Single substitutions in an antibody Fv modelled against an Alcanivorax DUF465 protein

A proline at the head of a helix marked this site on the DUF465 domain-containing protein from Alcanivorax, with a valine beside it and many charged residues nearby. All structures were computed, and each change was judged by how a prediction rated the interface, not by measurement.

Target sequence: MLGENHSIHHEFPDLHEKIDLLSREDPVFREQILEHDKLDKQIRGLEMRESPVADAQMETMKHQRLQLKDHIYQRLMRTD

Starting Fv: VH: QVQLVQSGAEVKKPGASVKVSCKASGYTFTNSVIHWVRQAPGQGLEYMGWIFPSSGTTNYAQKFQGRVTMTRDTSISTVYMEVRRLRSDDTAVYYCATSKKRDFVWGQGTLVTVSS VL: DIVMTQSPSSLSASVGDRVTITCRASQNIDDFLHWYQHEPGKAPKLLIYAATNLKGGVTSRFSGSGSGTDFTLTISTLQPEDFATYYCLQTLRLPLTFGGGTKVDIK

This is the structural model for those sequences.
């Protein structure tokens, strides 16, 4: 059973064009996308195994992923 | 018009600190990253790091870790960059910049001179 | 960090000369390479973005080429206003890194 994909493109399906444009234009935004999606892949890998990581480490990783998603969302919603 | 206006030139002694301000206008301040870059006399451009004003999140280039602090005041659309324990090789023009359509909008620069 | 090696560090040239400046990246940066002109006392001015694209309002005497690791800025016919220092900048990865600069002086 595969863990659910939470990549930024999957989280914001209606914003693909803006995500791609901002990733080209803003190196901080691009690094946040890369970091988020790397972290998401790591979390999915751990959730799919029967050899779990300590609960505190997993919760920390999920917290970091959420913080990155929130920063990315704020950038996607700016009106300028 | 996106505009960044920086504080004026400063003269400091070695060991002191300097805090340069960068006031933003013409866009939504809290949604745009501010970068800092410097140029020492006769040298090239050197990247220092960035601040995201919404969260106050910062990232410093490794050379500047431990000596540089970036902060913001969202009520006046201003970021600050402070360099502590100044050395003579910190003499430079310091620039703030924010990205716009694959370019940066740059502040006018702030000369910081460190001399004994 | 991605190291940008720019050459030459300086050159002397006459009005009308063709000038070529190169940057080499320490790893593949695709087309995330930009060329800036810088005059003392002024902010850097973008000339070429994404390796090859002329910024709107910049004279067509400037052109950029290359991708991956090797990039070139060319000034086809040097003019008096082109005597400045030129920098490449990579924006693929943080920290952003500049080339060491090329000072173009009058001969």
């Amino acid at each position: 059973m595969l863990g659910e994909n939470h990549s930024i493109h999957h989280e914001f399906p209606d914003l693909h064009e803006k995500i791609d444009l901002l990733s080209r234009e803003d190196p901080v935004f691009r690094e946040q996308i890369l970091e988020h999606d790397k972290l998401d892949k790591q979390i999915r890998g751990l959730e799919m195994r029967e050899s779990p990581v300590a609960d505190a480490q997993m919760e920390t990783m999920k917290h970091q992923r959420l913080q990155l998603k929130d920063h990315i969302y704020q950038r996607l919603m700016r009106t300028d | 018009q996106v505009q960044l206006v920086q504080s004026g030139a400063e003269v400091k002694k070695p060991g002191a600190s300097v805090k340069v301000s960068c006031k933003a206008s013409g866009y939504t301040f809290t949604n745009s990253v501010i970068h800092w870059v410097r140029q020492a006399p006769g040298q090239g451009l050197e990247y220092m790091g960035w601040i995201f004003p919404s969260s106050g999140t910062t990232n410093y280039a490794q050379k500047f870790q431990g000596r540089v602090t970036m902060t913001r005041d969202t009520s006046i659309s201003t970021v600050y960059m402070e360099v502590r324990r100044l050395r003579s090789d910190d003499t430079a023009v310091y620039y703030c910049a924010t990205s716009k359509k694959r370019d940066f909008v740059w502040g006018q620069g702030t000369l910081v001179t460190v001399s004994s | 960090d991605i190291v940008m090696t720019q050459s030459p560090s300086s050159l002397s040239a006459s009005v009308g000369d063709r000038v070529t400046i190169t940057c080499r990246a320490s790893q593949n940066i695709d087309d995330f390479l930009h060329w800036y002109q810088h005059e003392p006392g002024k902010a850097p001015k973008l000339l070429i973005y994404a390796a090859t694209n002329l910024k709107g309002g910049v004279t067509s005497r400037f052109s950029g080429s290359g991708s991956g690791t090797d990039f070139t800025l060319t000034i086809s016919t040097l003019q008096p206003e082109d005597f400045a220092t030129y920098y490449c900048l990579q924006t693929l990865r943080l920290p952003l890194t500049f080339g060491g600069g090329t000072k173009v002086d009058i001969k």

Numbering was sequential along each chain, and residues not marked heavy-chain or light-chain belong to the target. In the starting model, the first working design, the light chain met Arg24, Pro27, Val28, Arg30 and Glu31. The heavy chain shared Val28 and extended to His71, Arg75 and Arg78.

Heavy-chain Thr28 to Arg, in CDR-H1, left the modelled interaction about the same and was not kept. The threonine had grazed Asp80, and the arginine only brushed Arg78. New hydrogen bonds from heavy-chain Asn31 and Ser99 to the target backbone brought no net benefit.

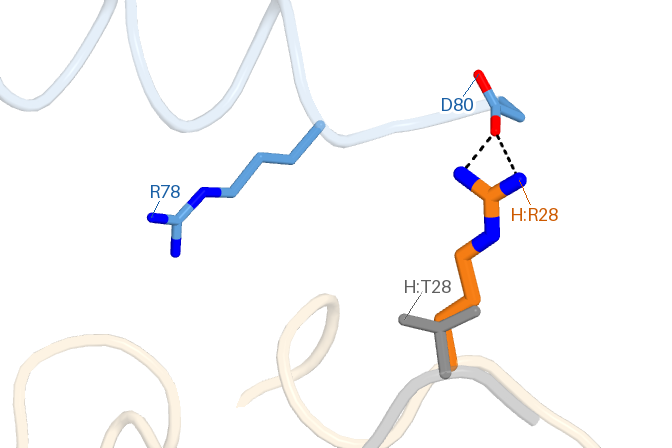
Heavy-chain Thr28 to Arg near Arg78 and Asp80, with the old binder laid onto the new pose, the old side chain gray, the new one orange and target residues blue. Each close-up shows one of several predicted models, with close polar atoms joined by dashes; the text follows the consensus of the predictions, so the two can differ.

Light-chain Phe32 to His, in CDR-L1, caused a large predicted loss. The phenyl ring had rested against Arg24 and Arg30, whereas the mutant could not be placed reliably. A smaller, more polar ring probably made a poorer surface for these long side chains.

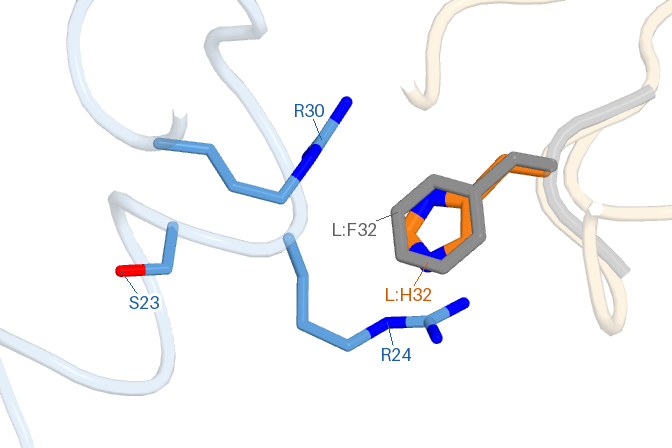
Light-chain Phe32 to His near Ser23, Arg24 and Arg30, overlaid on the earlier pose.

Heavy-chain Ser99 to Gly, in CDR-H3, was strongly disfavored by the calculation. The serine had only skimmed Glu25 and Asp26, too little to explain why the mutant had no dependable binding geometry. Glycine may have loosened the loop.

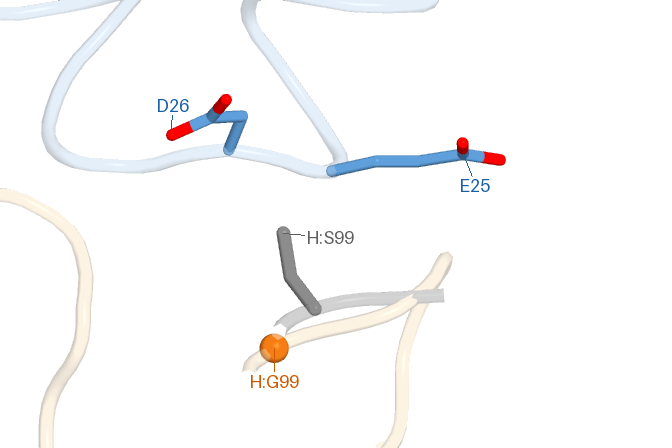
Heavy-chain Ser99 to Gly near Glu25 and Asp26.

With light-chain Asp31 to Gln, in CDR-L1, the modelled interaction became much weaker. The aspartate had formed a salt bridge with Arg24, and no convincing complex emerged with the longer, neutral amide. The charge pair may have helped anchor the light chain.

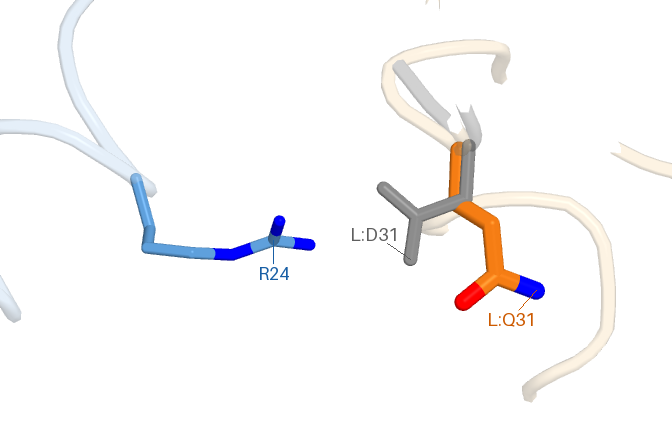
Light-chain Asp31 to Gln near Arg24, overlaid on the earlier pose.

Light-chain Phe32 to Asp produced a large predicted loss, with the mutant's placement uncertain. A negative charge might have suited Arg24 and Arg30, but together with the histidine result, this suggested that they needed a broad nonpolar face to lie against.

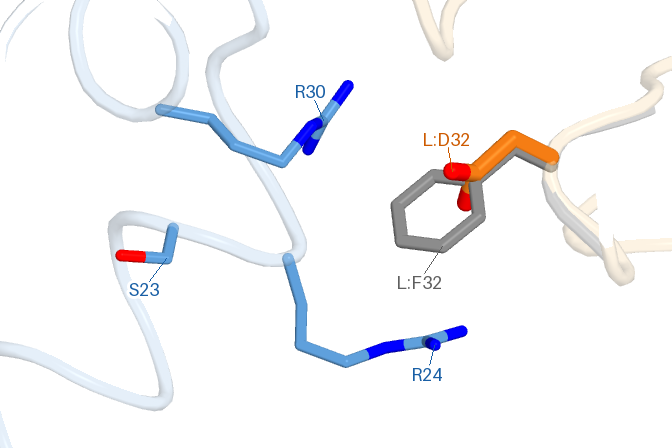
Light-chain Phe32 to Asp near Ser23, Arg24 and Arg30, overlaid on the earlier pose.

Light-chain Arg93 to Ser, in CDR-L3, gave a predicted gain, and this mutant became the working design. A salt bridge to Glu31 gave way to faint contact with Arg30 and Glu31. Across the interface, heavy-chain Tyr27 settled against Arg78, heavy-chain Asn31 gained packing on Gln74 and a backbone hydrogen bond with Arg75, and heavy-chain Phe52 left Arg75. Removing a long cation near Arg30 may have let the Fv seat better.

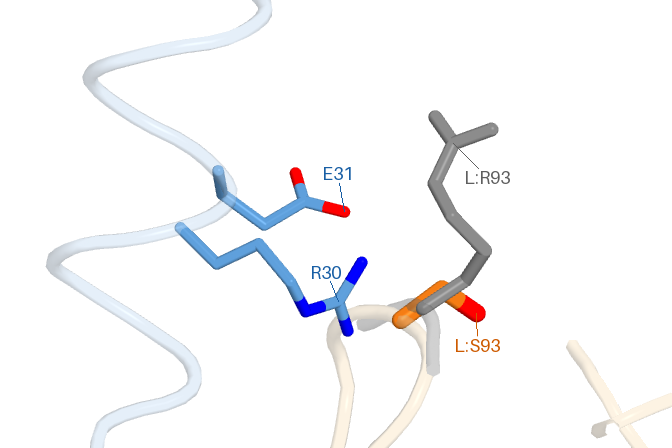
Light-chain Arg93 to Ser near Arg30 and Glu31.

Heavy-chain Val33 to Ala, in CDR-H1, was favored by the calculation and carried forward. Both side chains packed against Val28, but the smaller one perhaps allowed the loop to shift. Heavy-chain Thr28 now lay against Arg78 and hydrogen-bonded through its backbone to Arg78 and Asp80, while the contacts just acquired by heavy-chain Tyr27 and Asn31 were lost.

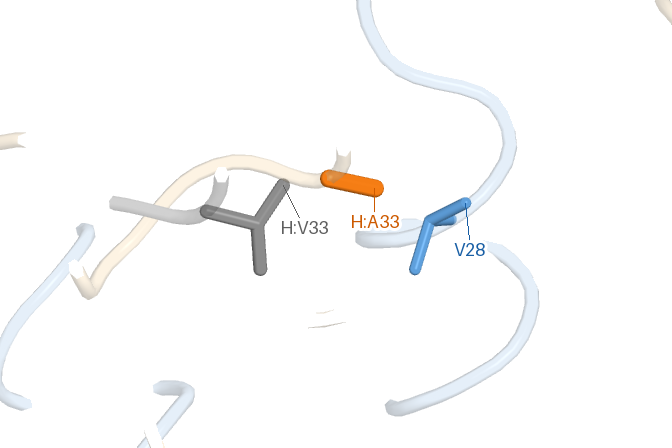
Heavy-chain Val33 to Ala near Val28.

Heavy-chain Asn31 to Glu, in CDR-H1, weakened the modelled interaction. The asparagine had packed against Arg75. Rather than pairing with that arginine, the glutamate made a backbone hydrogen bond to Gln32 in a different binding orientation, so the loss could not be traced to one contact.

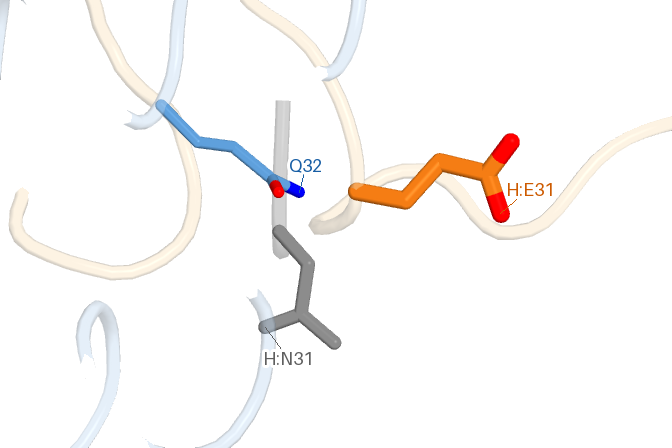
Heavy-chain Asn31 to Glu near Gln32, with the old binder laid onto the new pose.

Heavy-chain Ser32 to Tyr, in CDR-H1, was essentially neutral in the calculation and was not retained. A hydrogen bond to Arg78 was exchanged for ring packing on Arg75 and Asp80. Heavy-chain Ser54 gained a hydrogen bond to His71 and heavy-chain Arg102 reached Glu25, but heavy-chain Ser99 left Asp26 and heavy-chain Thr28 traded its packing and backbone bond with Arg78 for another hydrogen bond. These changes apparently cancelled.

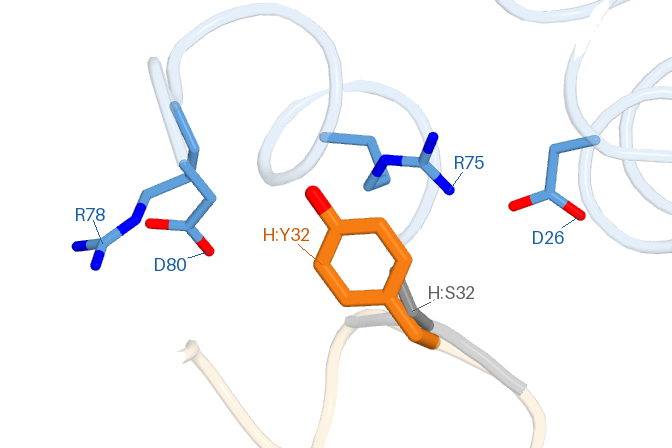
Heavy-chain Ser32 to Tyr near Asp26, Arg75, Arg78 and Asp80.

Heavy-chain Lys100 to Arg, in CDR-H3, strengthened the modelled interaction and joined the working design. The lysine had made no consistent contact, whereas the arginine hydrogen-bonded to the backbone of Asp80, the target's terminal residue. The reach of its guanidinium group probably outweighed the cost of sitting near the like-charged Arg78.

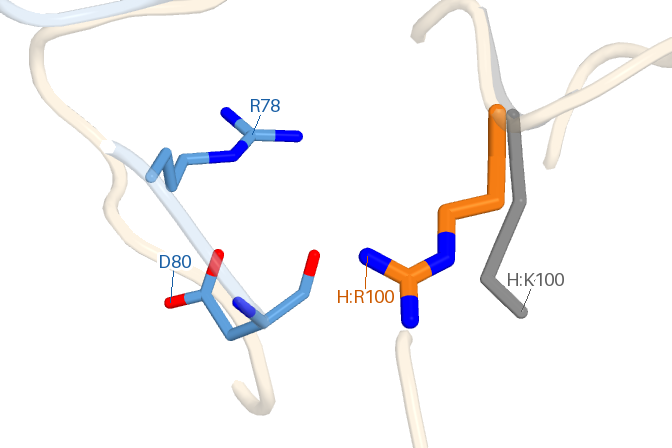
Heavy-chain Lys100 to Arg near Arg78 and Asp80.

Light-chain Leu96 to Val, in CDR-L3, led to a large predicted loss. Either residue packed on Pro27, though the shorter valine may have fitted its ring less snugly. Heavy-chain Thr28 lost its backbone bond to Arg78, and new links from heavy-chain Arg102 to Glu25, including a salt bridge, and from heavy-chain Ser54 to His71 did not compensate.

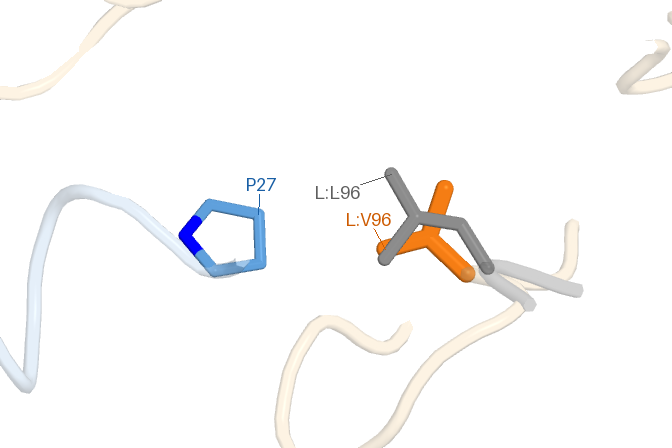
Light-chain Leu96 to Val near Pro27.

The calculation heavily disfavored heavy-chain Trp50 to Met, in CDR-H2. The indole had lain against Val28, and without it no trustworthy complex was found. Methionine, though hydrophobic, presumably could not supply the same wide, rigid surface.

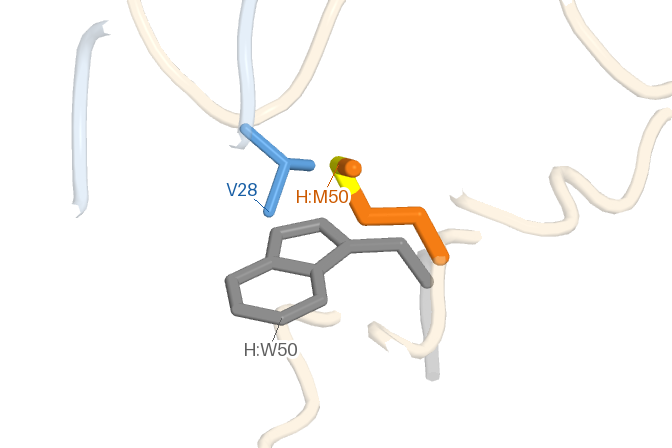
Heavy-chain Trp50 to Met near Val28, overlaid on the earlier pose.

Heavy-chain Phe104 to Arg, in CDR-H3, made the modelled interaction far weaker. Both residues only grazed Pro27, so direct contact explained little. Heavy-chain Thr28 lost its backbone bond to Arg78 and heavy-chain Ser99 left Asp26, hinting that the phenylalanine had supported the surrounding loops.

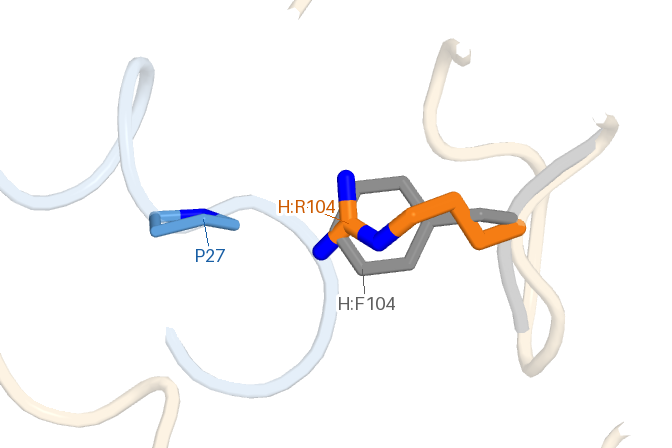
Heavy-chain Phe104 to Arg near Pro27.

A predicted loss followed heavy-chain Phe52 to Met, in CDR-H2. The ring had packed against Gln32 and His71, but methionine made only glancing contact with Val28 and Gln32, and heavy-chain Ser99 slipped from Asp26. An aromatic side chain seemed better able to span the two helices.

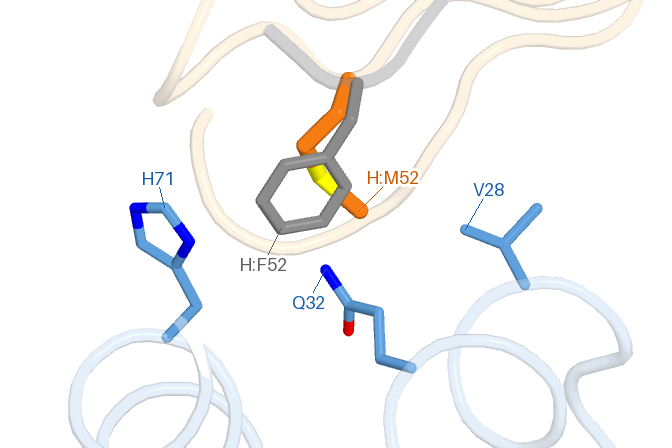
Heavy-chain Phe52 to Met near Val28, Gln32 and His71.

Heavy-chain Tyr27 to Phe, in CDR-H1, made no appreciable difference to the prediction and was not adopted. Each ring lightly touched Arg78 and Asp80, suggesting that the hydroxyl contributed little.

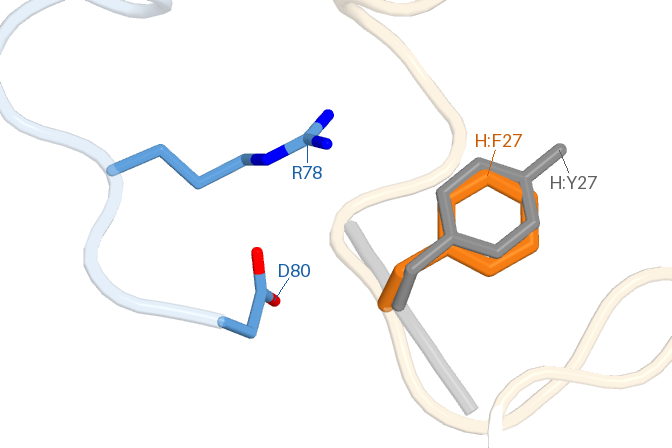
Heavy-chain Tyr27 to Phe near Arg78 and Asp80.

Heavy-chain Thr28 to His left the modelled interaction roughly unchanged, and the working design stood. Histidine preserved the packing on Arg78 and the hydrogen bonds to Asp80, though not the backbone bond to Arg78. As with arginine earlier, side-chain identity appeared to matter little here.

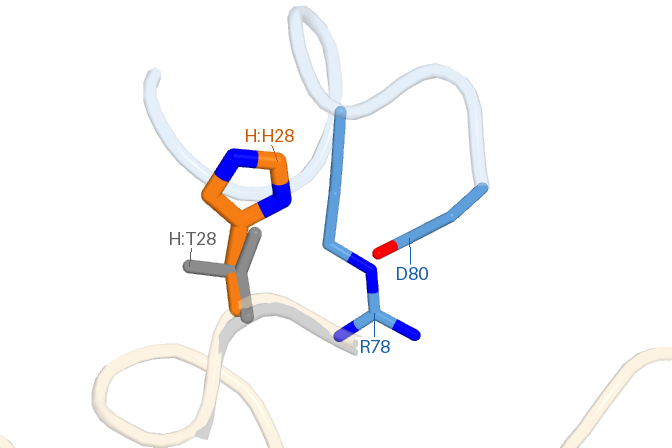
Heavy-chain Thr28 to His near Arg78 and Asp80.

The best design combined light-chain Arg93 to Ser, heavy-chain Val33 to Ala and heavy-chain Lys100 to Arg. Its predicted interaction was much stronger than that of the starting Fv, although the interface was modelled with only moderate confidence.

Final Fv: VH: QVQLVQSGAEVKKPGASVKVSCKASGYTFTNSAIHWVRQAPGQGLEYMGWIFPSSGTTNYAQKFQGRVTMTRDTSISTVYMEVRRLRSDDTAVYYCATSRKRDFVWGQGTLVTVSS VL: DIVMTQSPSSLSASVGDRVTITCRASQNIDDFLHWYQHEPGKAPKLLIYAATNLKGGVTSRFSGSGSGTDFTLTISTLQPEDFATYYCLQTLSLPLTFGGGTKVDIK

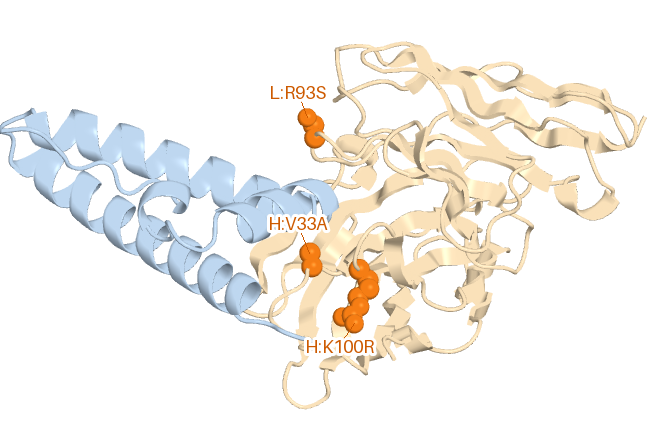
The final complex, with the target pale blue, the binder pale orange and side chains differing from the start as orange spheres.

Overall, the predictions favored hydrophobic cover for Pro27 and Val28, provided by light-chain Leu94 and Leu96 and heavy-chain Trp50, with a small alanine at heavy-chain position 33. At Arg24 they favored the charge of light-chain Asp31 and the ring of light-chain Phe32, and across Gln32 and His71, the ring of heavy-chain Phe52. The target's tail suited hydrogen-bonding partners, notably heavy-chain Arg100, while heavy-chain positions 27, 28 and 32 tolerated the replacements tried. Serine was preferred at light-chain position 93, even at the cost of a salt bridge. The changes to avoid, by these calculations, were shortening light-chain Leu96, neutralizing light-chain Asp31, replacing the contacting aromatics with polar or flexible residues, and introducing heavy-chain Glu31, Gly99 or Arg104.